# Nanobody design against a Parabacteroides nucleotidyltransferase family protein

The target was a nucleotidyltransferase family protein from Parabacteroides, possibly a single domain of it. Its site combined a partly hydrophobic helical face, a β-strand with exposed backbone, and the loop and helices just beyond that strand.

Target sequence: MYIQQAIRKDVNRFTTICREHGIKTLYAFGSSVTDQFNPETSDIDLLVEMEDMEPMERGEKLLSLWDKLEAFFHRKVDLLTQKATTNPFLLQSINVTKLLLYDNQRKKVLI

Starting nanobody (VHH): QVQLQESGGGLVQAGGSLRLSCAASERAFSSYAVGWFRQGPGKEREFAAAISWSGGRTYYADSVKGRFTISRDNDKNTVYLQMNSLKPDDTAVYYCAAGVLFGSLEARYPDLYDYWGQGTQVTVSS

Backbone model:
Amino acid sequence: MYIQQAIRKDVNRFTTICREHGIKTLYAFGSSVTDQFNPETSDIDLLVEMEDMEPMERGEKLLSLWDKLEAFFHRKVDLLTQKATTNPFLLQSINVTKLLLYDNQRKKVLI
Amino acid sequence: QVQLQESGGGLVQAGGSLRLSCAASERAFSSYAVGWFRQGPGKEREFAAAISWSGGRTYYADSVKGRFTISRDNDKNTVYLQMNSLKPDDTAVYYCAAGVLFGSLEARYPDLYDYWGQGTQVTVSS
């Protein structure tokens, strides 16, 4: 899977990004976790759950996280929050392929 | 408590251009992604375009890609939709909507937006 190989190239940097941004969980979904990923054209789809924090701080951390993930993967990232799961079509689409990448309770990348 | 007001609608000939504006009542508007939706006669409301709060990410429906351009001016709390090469099928009431941080996938779903404007009519004559 593309997403796992990309992270394995620099697990320490990816783990640092996740820890610095107050992430509770981070999932990948879509083509990056399937055989349909095209290295030249595909985006990376991620779903993030943030720890509880003040709304302004949460917004700032989400933007920083988004920028750092695009820099890490050298490609466009579509970063969704838990609000996306309130739409049943998005939730079903995410659940088909979702893969847990980071869990703060385990304090490590899970690939 | 964000209040949104669209303006710039009107009657235009096919092939013409029109610029819509979505002005917000609140200074924190820069913290919201903004989407434009449209509803033609007898049709369901459909996604047209969206822009992230920073202005760095834009998204378009396939039906408007290359013809419409969304932009924002956070100093004026305003989002613009520049509509070029207009077609009769673009005739609709255009609504702006705002919500907290959306990716491209989220931007297409109206139920994920928290605040909505009243709409502005765009009519494209043949």
């Amino acid at each position: 899977m593309y997403i796992q190989q990309a992270i394995r190239k620099d697990v320490n940097r990816f783990t640092t990004i996740c820890r610095e941004h107050g992430i509770k969980t981070l999932y990948a979904f879509g083509s990056s976790v399937t055989d349909q990923f095209n290295p030249e054209t595909s985006d990376i789809d991620l779903l993030v759950e943030m720890e509880d924090m003040e709304p302004m701080e949460r917004g700032e951390k989400l933007l920083s996280l988004w920028d750092k993930l695009e820099a890490f993967f050298h490609r466009k990232v579509d970063l969704l929050t838990q609000k996306a799961t309130t739409n049943p079509f998005l939730l079903q689409s995410i659940n088909v392929t979702k893969l847990l990448l980071y869990d703060n309770q385990r304090k490590k990348v899970l690939i | 408590q964000v209040q949104l007001q669209e303006s710039g609608g009107g009657l235009v000939q096919a092939g013409g251009s029109l610029r819509l504006s979505c002005a917000a009542s609140e200074r924190a508007f820069s913290s919201y992604a903004v989407g434009w939706f449209r509803q033609g006669p007898g049709k369901e409301r459909e996604f047209a375009a969206a822009i992230s709060w920073s202005g760095g990410r834009t998204y378009y429906a396939d039906s408007v890609k290359g013809r419409f351009t969304i932009s924002r001016d956070n100093d004026k709390n305003t989002v613009y939709l520049q509509m070029n090469s207009l077609k009769p099928d673009d005739t609709a009431v255009y609504y702006c909507a705002a919500g907290v941080l959306f990716g491209s996938l989220e931007a297409r779903y109206p139920d994920l937006y928290d605040y909505w404007g009243q709409g502005t009519q765009v009519t494209v004559s043949s």

All structures and binding outcomes here came from computed interfaces, with nothing measured. Numbering is sequential along each chain and follows no antibody scheme. Mutations are always in the binder, and each round was compared with the incumbent, the best design up to then.

In the starting model, binder CDR2 (W53, R57) lay against the target helix carrying L63, W66, D67 and E70. CDR3 followed the target strand at D78 and L80, then reached K83, N87 and L90.

## Round 1

L101F+G103R+E106D+D111S was strongly disfavored by the calculation and gave no reliable pose. Binder G103 had sat close to target W66 and the D78–L80 strand, where arginine may not fit. E106D shortened a side chain that lay on target L80 and A84, and D111S changed the hydrogen-bond partner of target N87. L101 had no consistent contact. No single mutation could be blamed, and the starting design stayed.

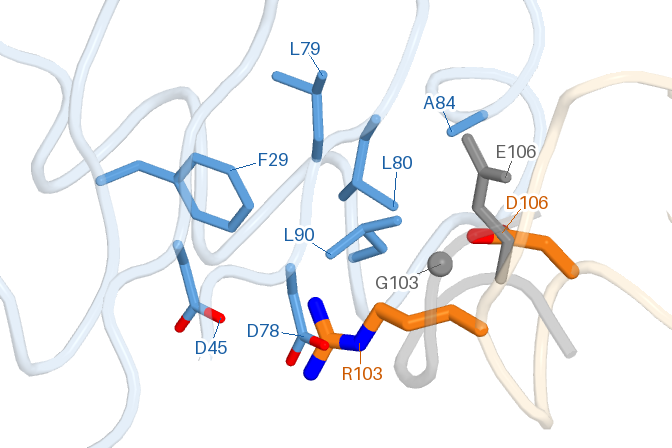
G103R and E106D near target D78, L79, L80 and A84, with old side chains gray, new ones orange and target residues blue. In every panel, a dashed line is a polar contact in that particular model; the description keeps to bonds found in a majority of the models.

## Round 2

D111E underperformed in silico and was dropped. Glutamate kept the charge and the hydrogen bond to target N87. Elsewhere, binder F102 gained contact with target L63, while binder L105 lost its backbone hydrogen bond to target D78. The extra methylene may have nudged CDR3 away from the strand.

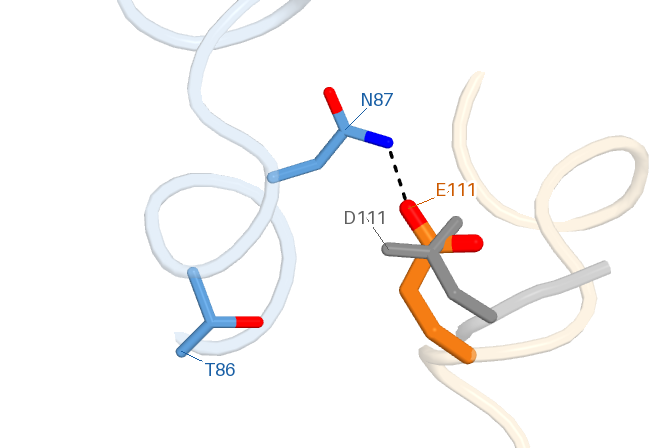
D111E beside target T86 and N87.

## Round 3

W53G+R57L+Y59F+L112H was predicted to impair binding severely, and the complex could not be placed with confidence. Glycine removed the ring that had covered target L63, and leucine could not reproduce R57's salt bridges to target D67 and E70. Binder Y59 had only grazed target W66, whereas L112 had engaged target K83 and N87. Weakening both loops together was a plausible cause, and the incumbent stood.

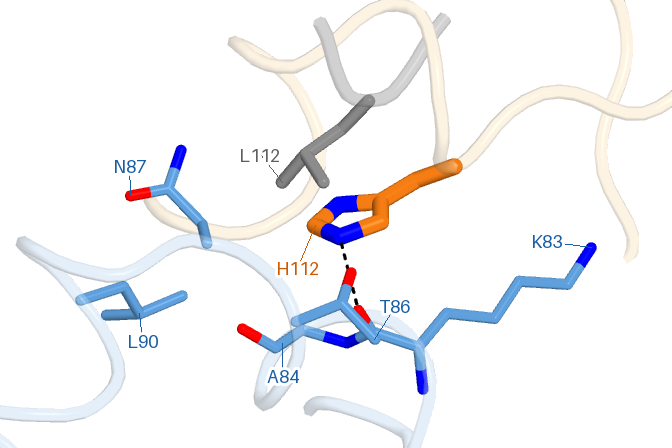
L112H near target K83, A84 and N87.

## Round 4

The calculation heavily disfavored L101N+E106W+R108G+Y113A, which had no dependable pose and was discarded. Of the four binder residues, only E106 had steadily touched the target, at L80, A84 and the backbone of T81. Tryptophan may have been too bulky there, though the other mutations could have altered the shape of CDR3.

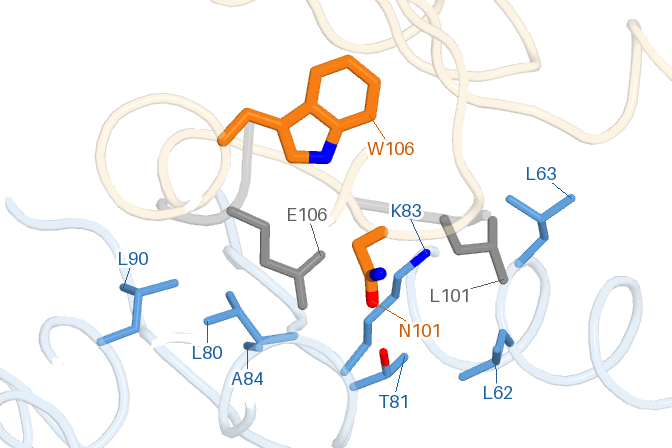
L101N and E106W, laid onto the earlier design's pose, near target L62, L63, L80 and A84.

## Round 5

W53V+D111F fell far below the incumbent in silico and was not kept. Valine offered much less surface to target L63 than tryptophan had, and phenylalanine could not make the side-chain hydrogen bond to target N87. With no convincing pose, the two effects could not be separated.

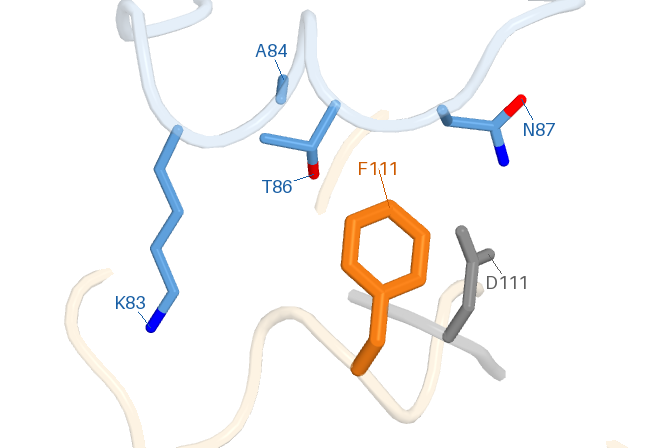
D111F near target K83, T86 and N87.

## Round 6

For L105G+L112E, predicted binding dropped sharply and the pose became uncertain. Binder L105 had covered target F29 and L80 while bonding through its backbone to D78. Glycine removed that cover and probably loosened the loop. L112E put a charge where leucine had rested on target N87. Neither was carried forward.

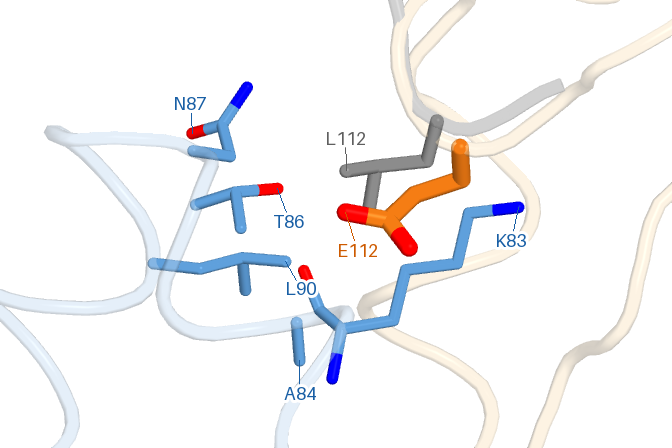
L112E, laid onto the earlier design's pose, near target K83, A84 and N87.

## Round 7

W53Y+S104D was favored by the calculation and became the incumbent. The smaller ring at binder position 53 moved from target L63 to G59, while binder F102 took up L63 and binder Y59 settled against target W66. Position 104 kept its hydrogen bond to target D78, which needed only backbone. Binder L112 lost its bond to target K83. Better packing along the helix may explain the gain, but neither mutation was isolated here.

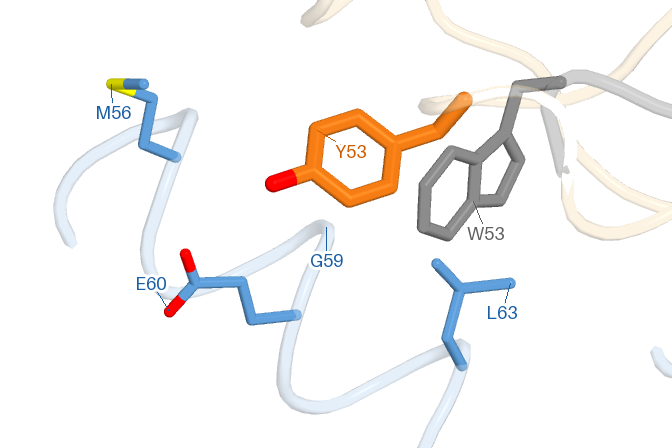
W53Y near target M56, G59, E60 and L63.

## Round 8

F102H+L105F underperformed by a wide margin in silico, produced no reliable pose and was dropped. Binder F102 had occupied a hydrophobic patch formed by target L62, L63, W66 and L79, probably a poor setting for polar histidine. At position 105, a rigid ring may have fitted target F29 and L80 less well than leucine.

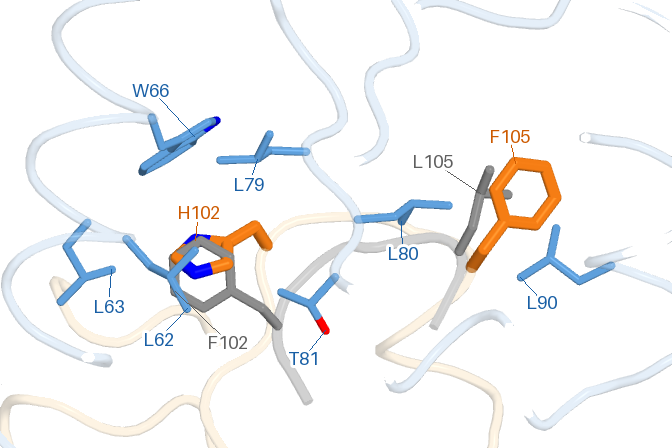
F102H and L105F near target L62, L63, W66, L79 and L80.

## Round 9

A large loss of binding was predicted for Y53F+F102Y+L112I+D114I, with no trustworthy pose. F102Y brought a hydroxyl to the hydrophobic patch, and D114I removed the salt bridge to target K83. Y53F took the hydroxyl off the ring beside target G59, and L112I changed the branching against target K83 and N87. The first two seemed the likelier liabilities on chemical grounds. The incumbent was retained.

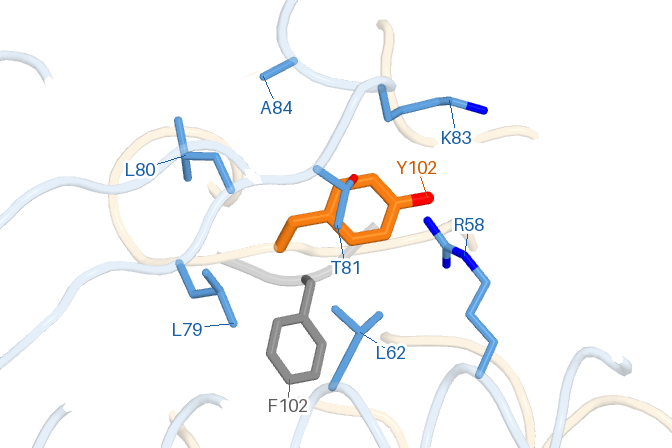
F102Y, laid onto the earlier design's pose, near target R58, L62 and L79.

## Round 10

E106S outperformed the incumbent in silico and replaced it. Glutamate had lain against target L80, T81 and A84 and hydrogen-bonded to the last two, whereas serine only brushed D78 and L80. However, the pose shifted. Binder S52 and Y53 now met target W66, and Y53 left target G59 and hydrogen-bonded to D67. Binder R57 gave up its salt bridge to D67, and binder Y59 left W66.

A small residue at 106 apparently let the nanobody seat differently, which outweighed the contacts surrendered.

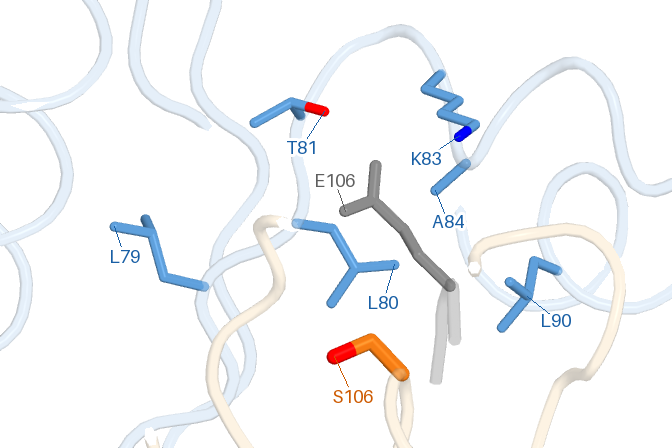
E106S near target L80, T81 and A84.

## Round 11

R57H+V100I+F102L+Y109L was predicted to improve binding, and all four mutations entered the incumbent. Binder H57 stayed on target W66 and K76 and replaced the salt bridge to E70 with packing and a hydrogen bond. L102 no longer reached target L63, but kept L62, W66 and the backbone pairing with L79, and added a backbone hydrogen bond to W66. I100 lightly touched the target helix, and L109 held target N87 and L90 as tyrosine had.

Binder L105 lost target L80, while binder D104 was no longer close to the like-charged target D43. A snugger fit and less repulsion were plausible reasons, but the credit belonged to the set.

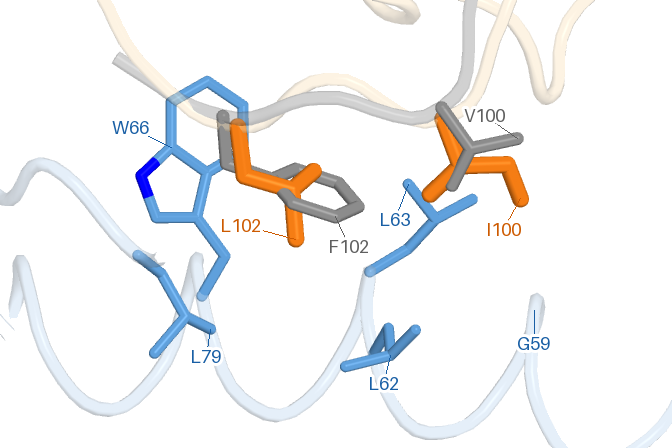
F102L and V100I near target G59, L62, L63, W66 and L79.

## Round 12

H57R+G103F was strongly disfavored by the calculation, lost any dependable pose and was set aside. Arginine replaced the histidine lying on target W66, E70 and K76, but earlier incumbents had tolerated it. Suspicion therefore fell more on G103F. Glycine sat close to target W66, V77 and D78, where a ring could have obstructed the neighboring backbone bonds.

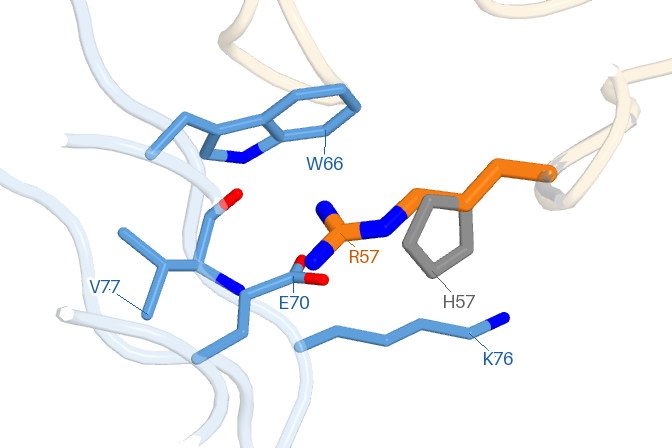
H57R, laid onto the earlier design's pose, near target W66, E70 and K76.

## Round 13

D104S+D111L underperformed in silico, leaving the incumbent in place. Binder S104 kept the backbone bond to target D78, and L111 only skimmed target K83, T86 and N87. Binder L102 and L105 regained target L63 and L80 respectively, but L109 lost target L90 and L112 lost its backbone bond to K83, a bond the incumbent had recovered. This end of CDR3 appeared to have loosened.

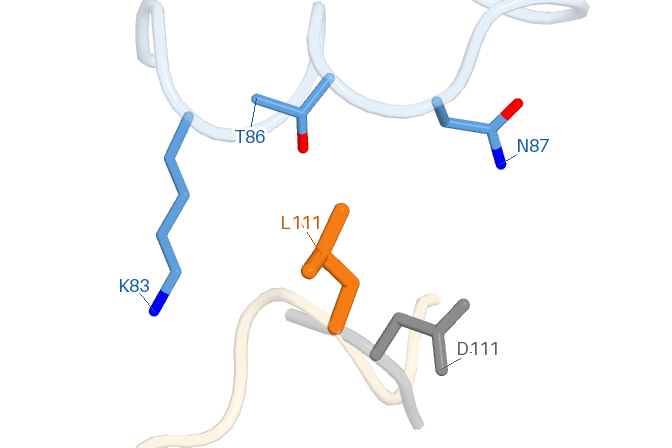
D111L near target K83, T86 and N87.

## Round 14

D104S alone left predicted binding essentially unchanged and was not adopted. The backbone bond to target D78 persisted, and binder L105 added contact with target D45. The choice between serine and aspartate evidently mattered little. This pointed to D111L as the cost in round 13 and hinted that W53Y had driven round 7, although that was a different background.

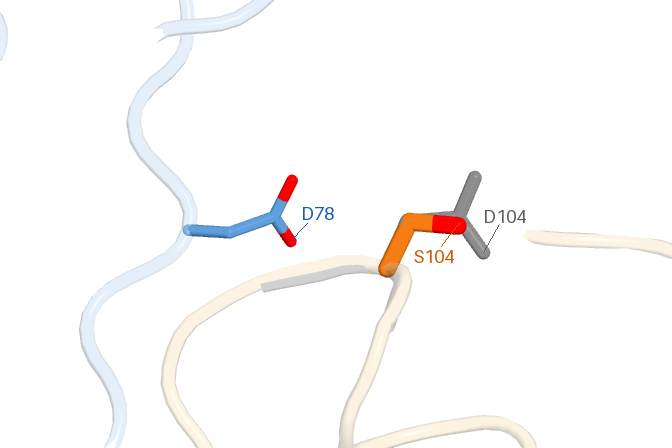
D104S beside target D78.

## Round 15

The calculation disfavored L102F+L105R, so neither mutation was kept. Binder F102 regained target L63 but lost the backbone bond to W66. R105 formed a salt bridge with target D45 and retained L90 and the backbone bond to D78, yet no longer covered target F29. Binder L109 also lost target L90. The new charge pair apparently did not repay these losses.

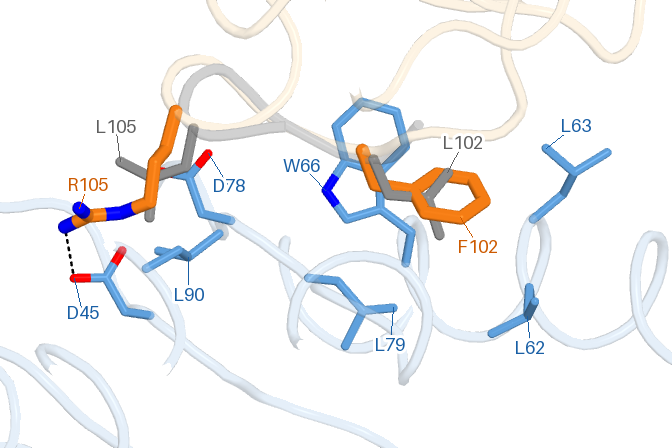
L102F and L105R near target D45, L62, L63, W66, D78 and L90.

## Round 16

H57W+L102V was predicted to impair binding greatly and was discarded. Binder W57 reproduced histidine's contacts with target W66, E70 and K76. V102 still touched W66 and L79, but lost L62 and both backbone hydrogen bonds, suggesting that valine was too short or too branched near the backbone. Binder I100 gained target L63, but D104 again approached target D43 and L112 lost its bond to target K83. These changes could not be assigned to either mutation with certainty.

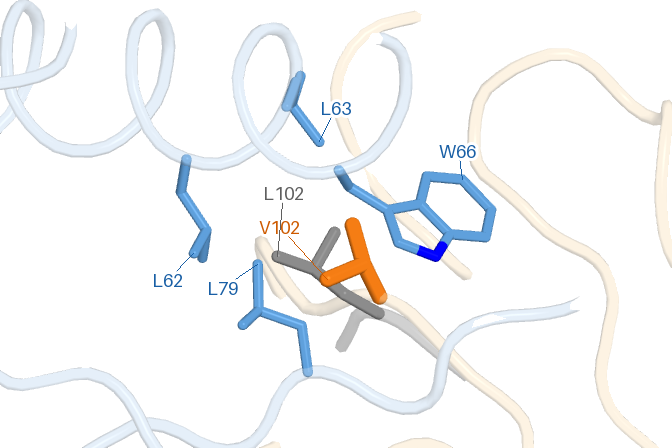
L102V near target L62, L63, W66 and L79.

## Round 17

S52R+L112V did far worse than the incumbent in silico and was not retained. Binder R52 still lay on target W66, but neighboring Y53 lost L63, W66 and its hydrogen bond to D67, perhaps through crowding. V112 hardly reached target K83, where leucine had made a backbone bond and covered both K83 and A84. New packing by binder I100 and L102 on target L63, and by L105 on L80, did not compensate.

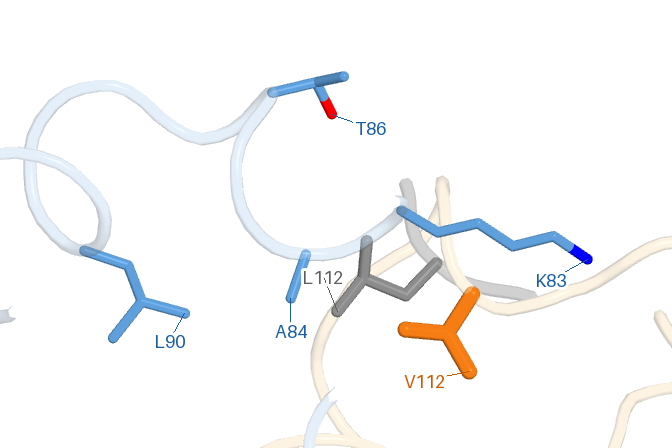
L112V near target K83, A84 and T86.

## Round 18

S106H was heavily disfavored by the calculation, and serine stayed. Histidine packed against target L80, which serine had only grazed, so the contacts alone did not explain the drop. Together with round 10, it suggested that bulk here hindered seating. The earlier tryptophan and aspartate variants were compatible with that reading, but both carried other mutations.

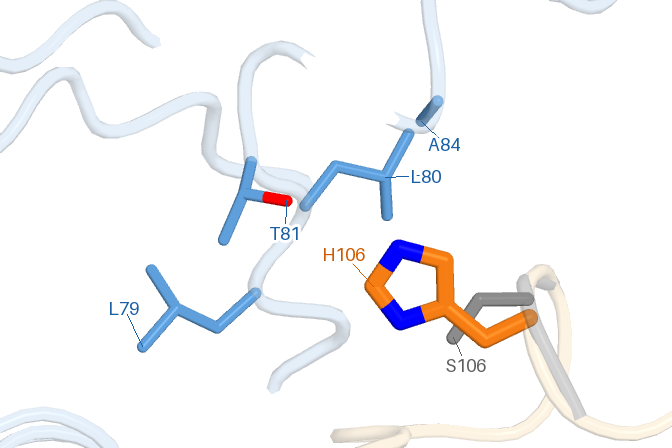
S106H near target L79, L80, T81 and A84.

## The best design

The round 11 design was best overall, carrying W53Y+R57H+V100I+F102L+S104D+E106S+Y109L. It far outperformed the start in silico, with a confidently predicted interface.

Final sequence: QVQLQESGGGLVQAGGSLRLSCAASERAFSSYAVGWFRQGPGKEREFAAAISYSGGHTYYADSVKGRFTISRDNDKNTVYLQMNSLKPDDTAVYYCAAGILLGDLSARLPDLYDYWGQGTQVTVSS

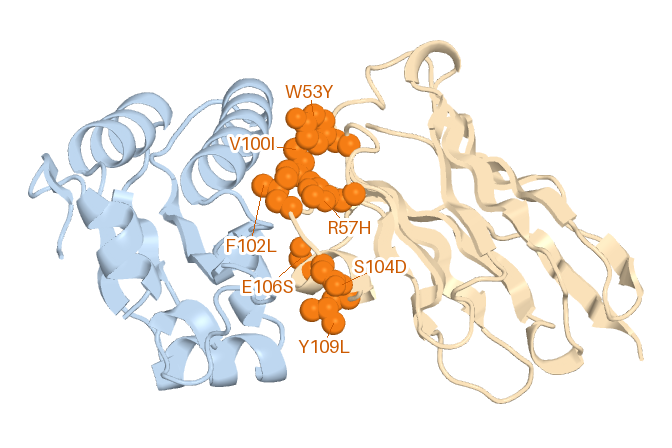
The whole final complex, with the target pale blue, the binder pale orange and side chains that differ from the start as orange spheres.

## What this target wants from a binder

The predictions favored a CDR3 that bonded to the target strand through its backbone, with binder 102 meeting L79 and binder 104 and 105 meeting D78. Leucines supplied the packing: 102 on target L62, W66 and L79, 105 on F29 and L90, 109 on N87 and L90, and 112 on K83 and A84. Binder D114 paired with target K83. Position 111 did best as aspartate, while 104 accepted aspartate or serine.

In CDR2, the favored arrangement surrounded target W66 with a small residue at 52 and rings able to hydrogen-bond at 53 and 57, Y53 reaching target D67 and H57 reaching E70.

The clearest substitutions to avoid were histidine in place of the small serine at 106 and glutamate, or probably leucine, at 111. Evidence from combined mutations also argued against large side chains at 52 or 103, polar groups or valine at 102, and replacing leucine at 105 or 112. Throughout, the predictions seemed to reward how well both loops seated together more than any one added contact.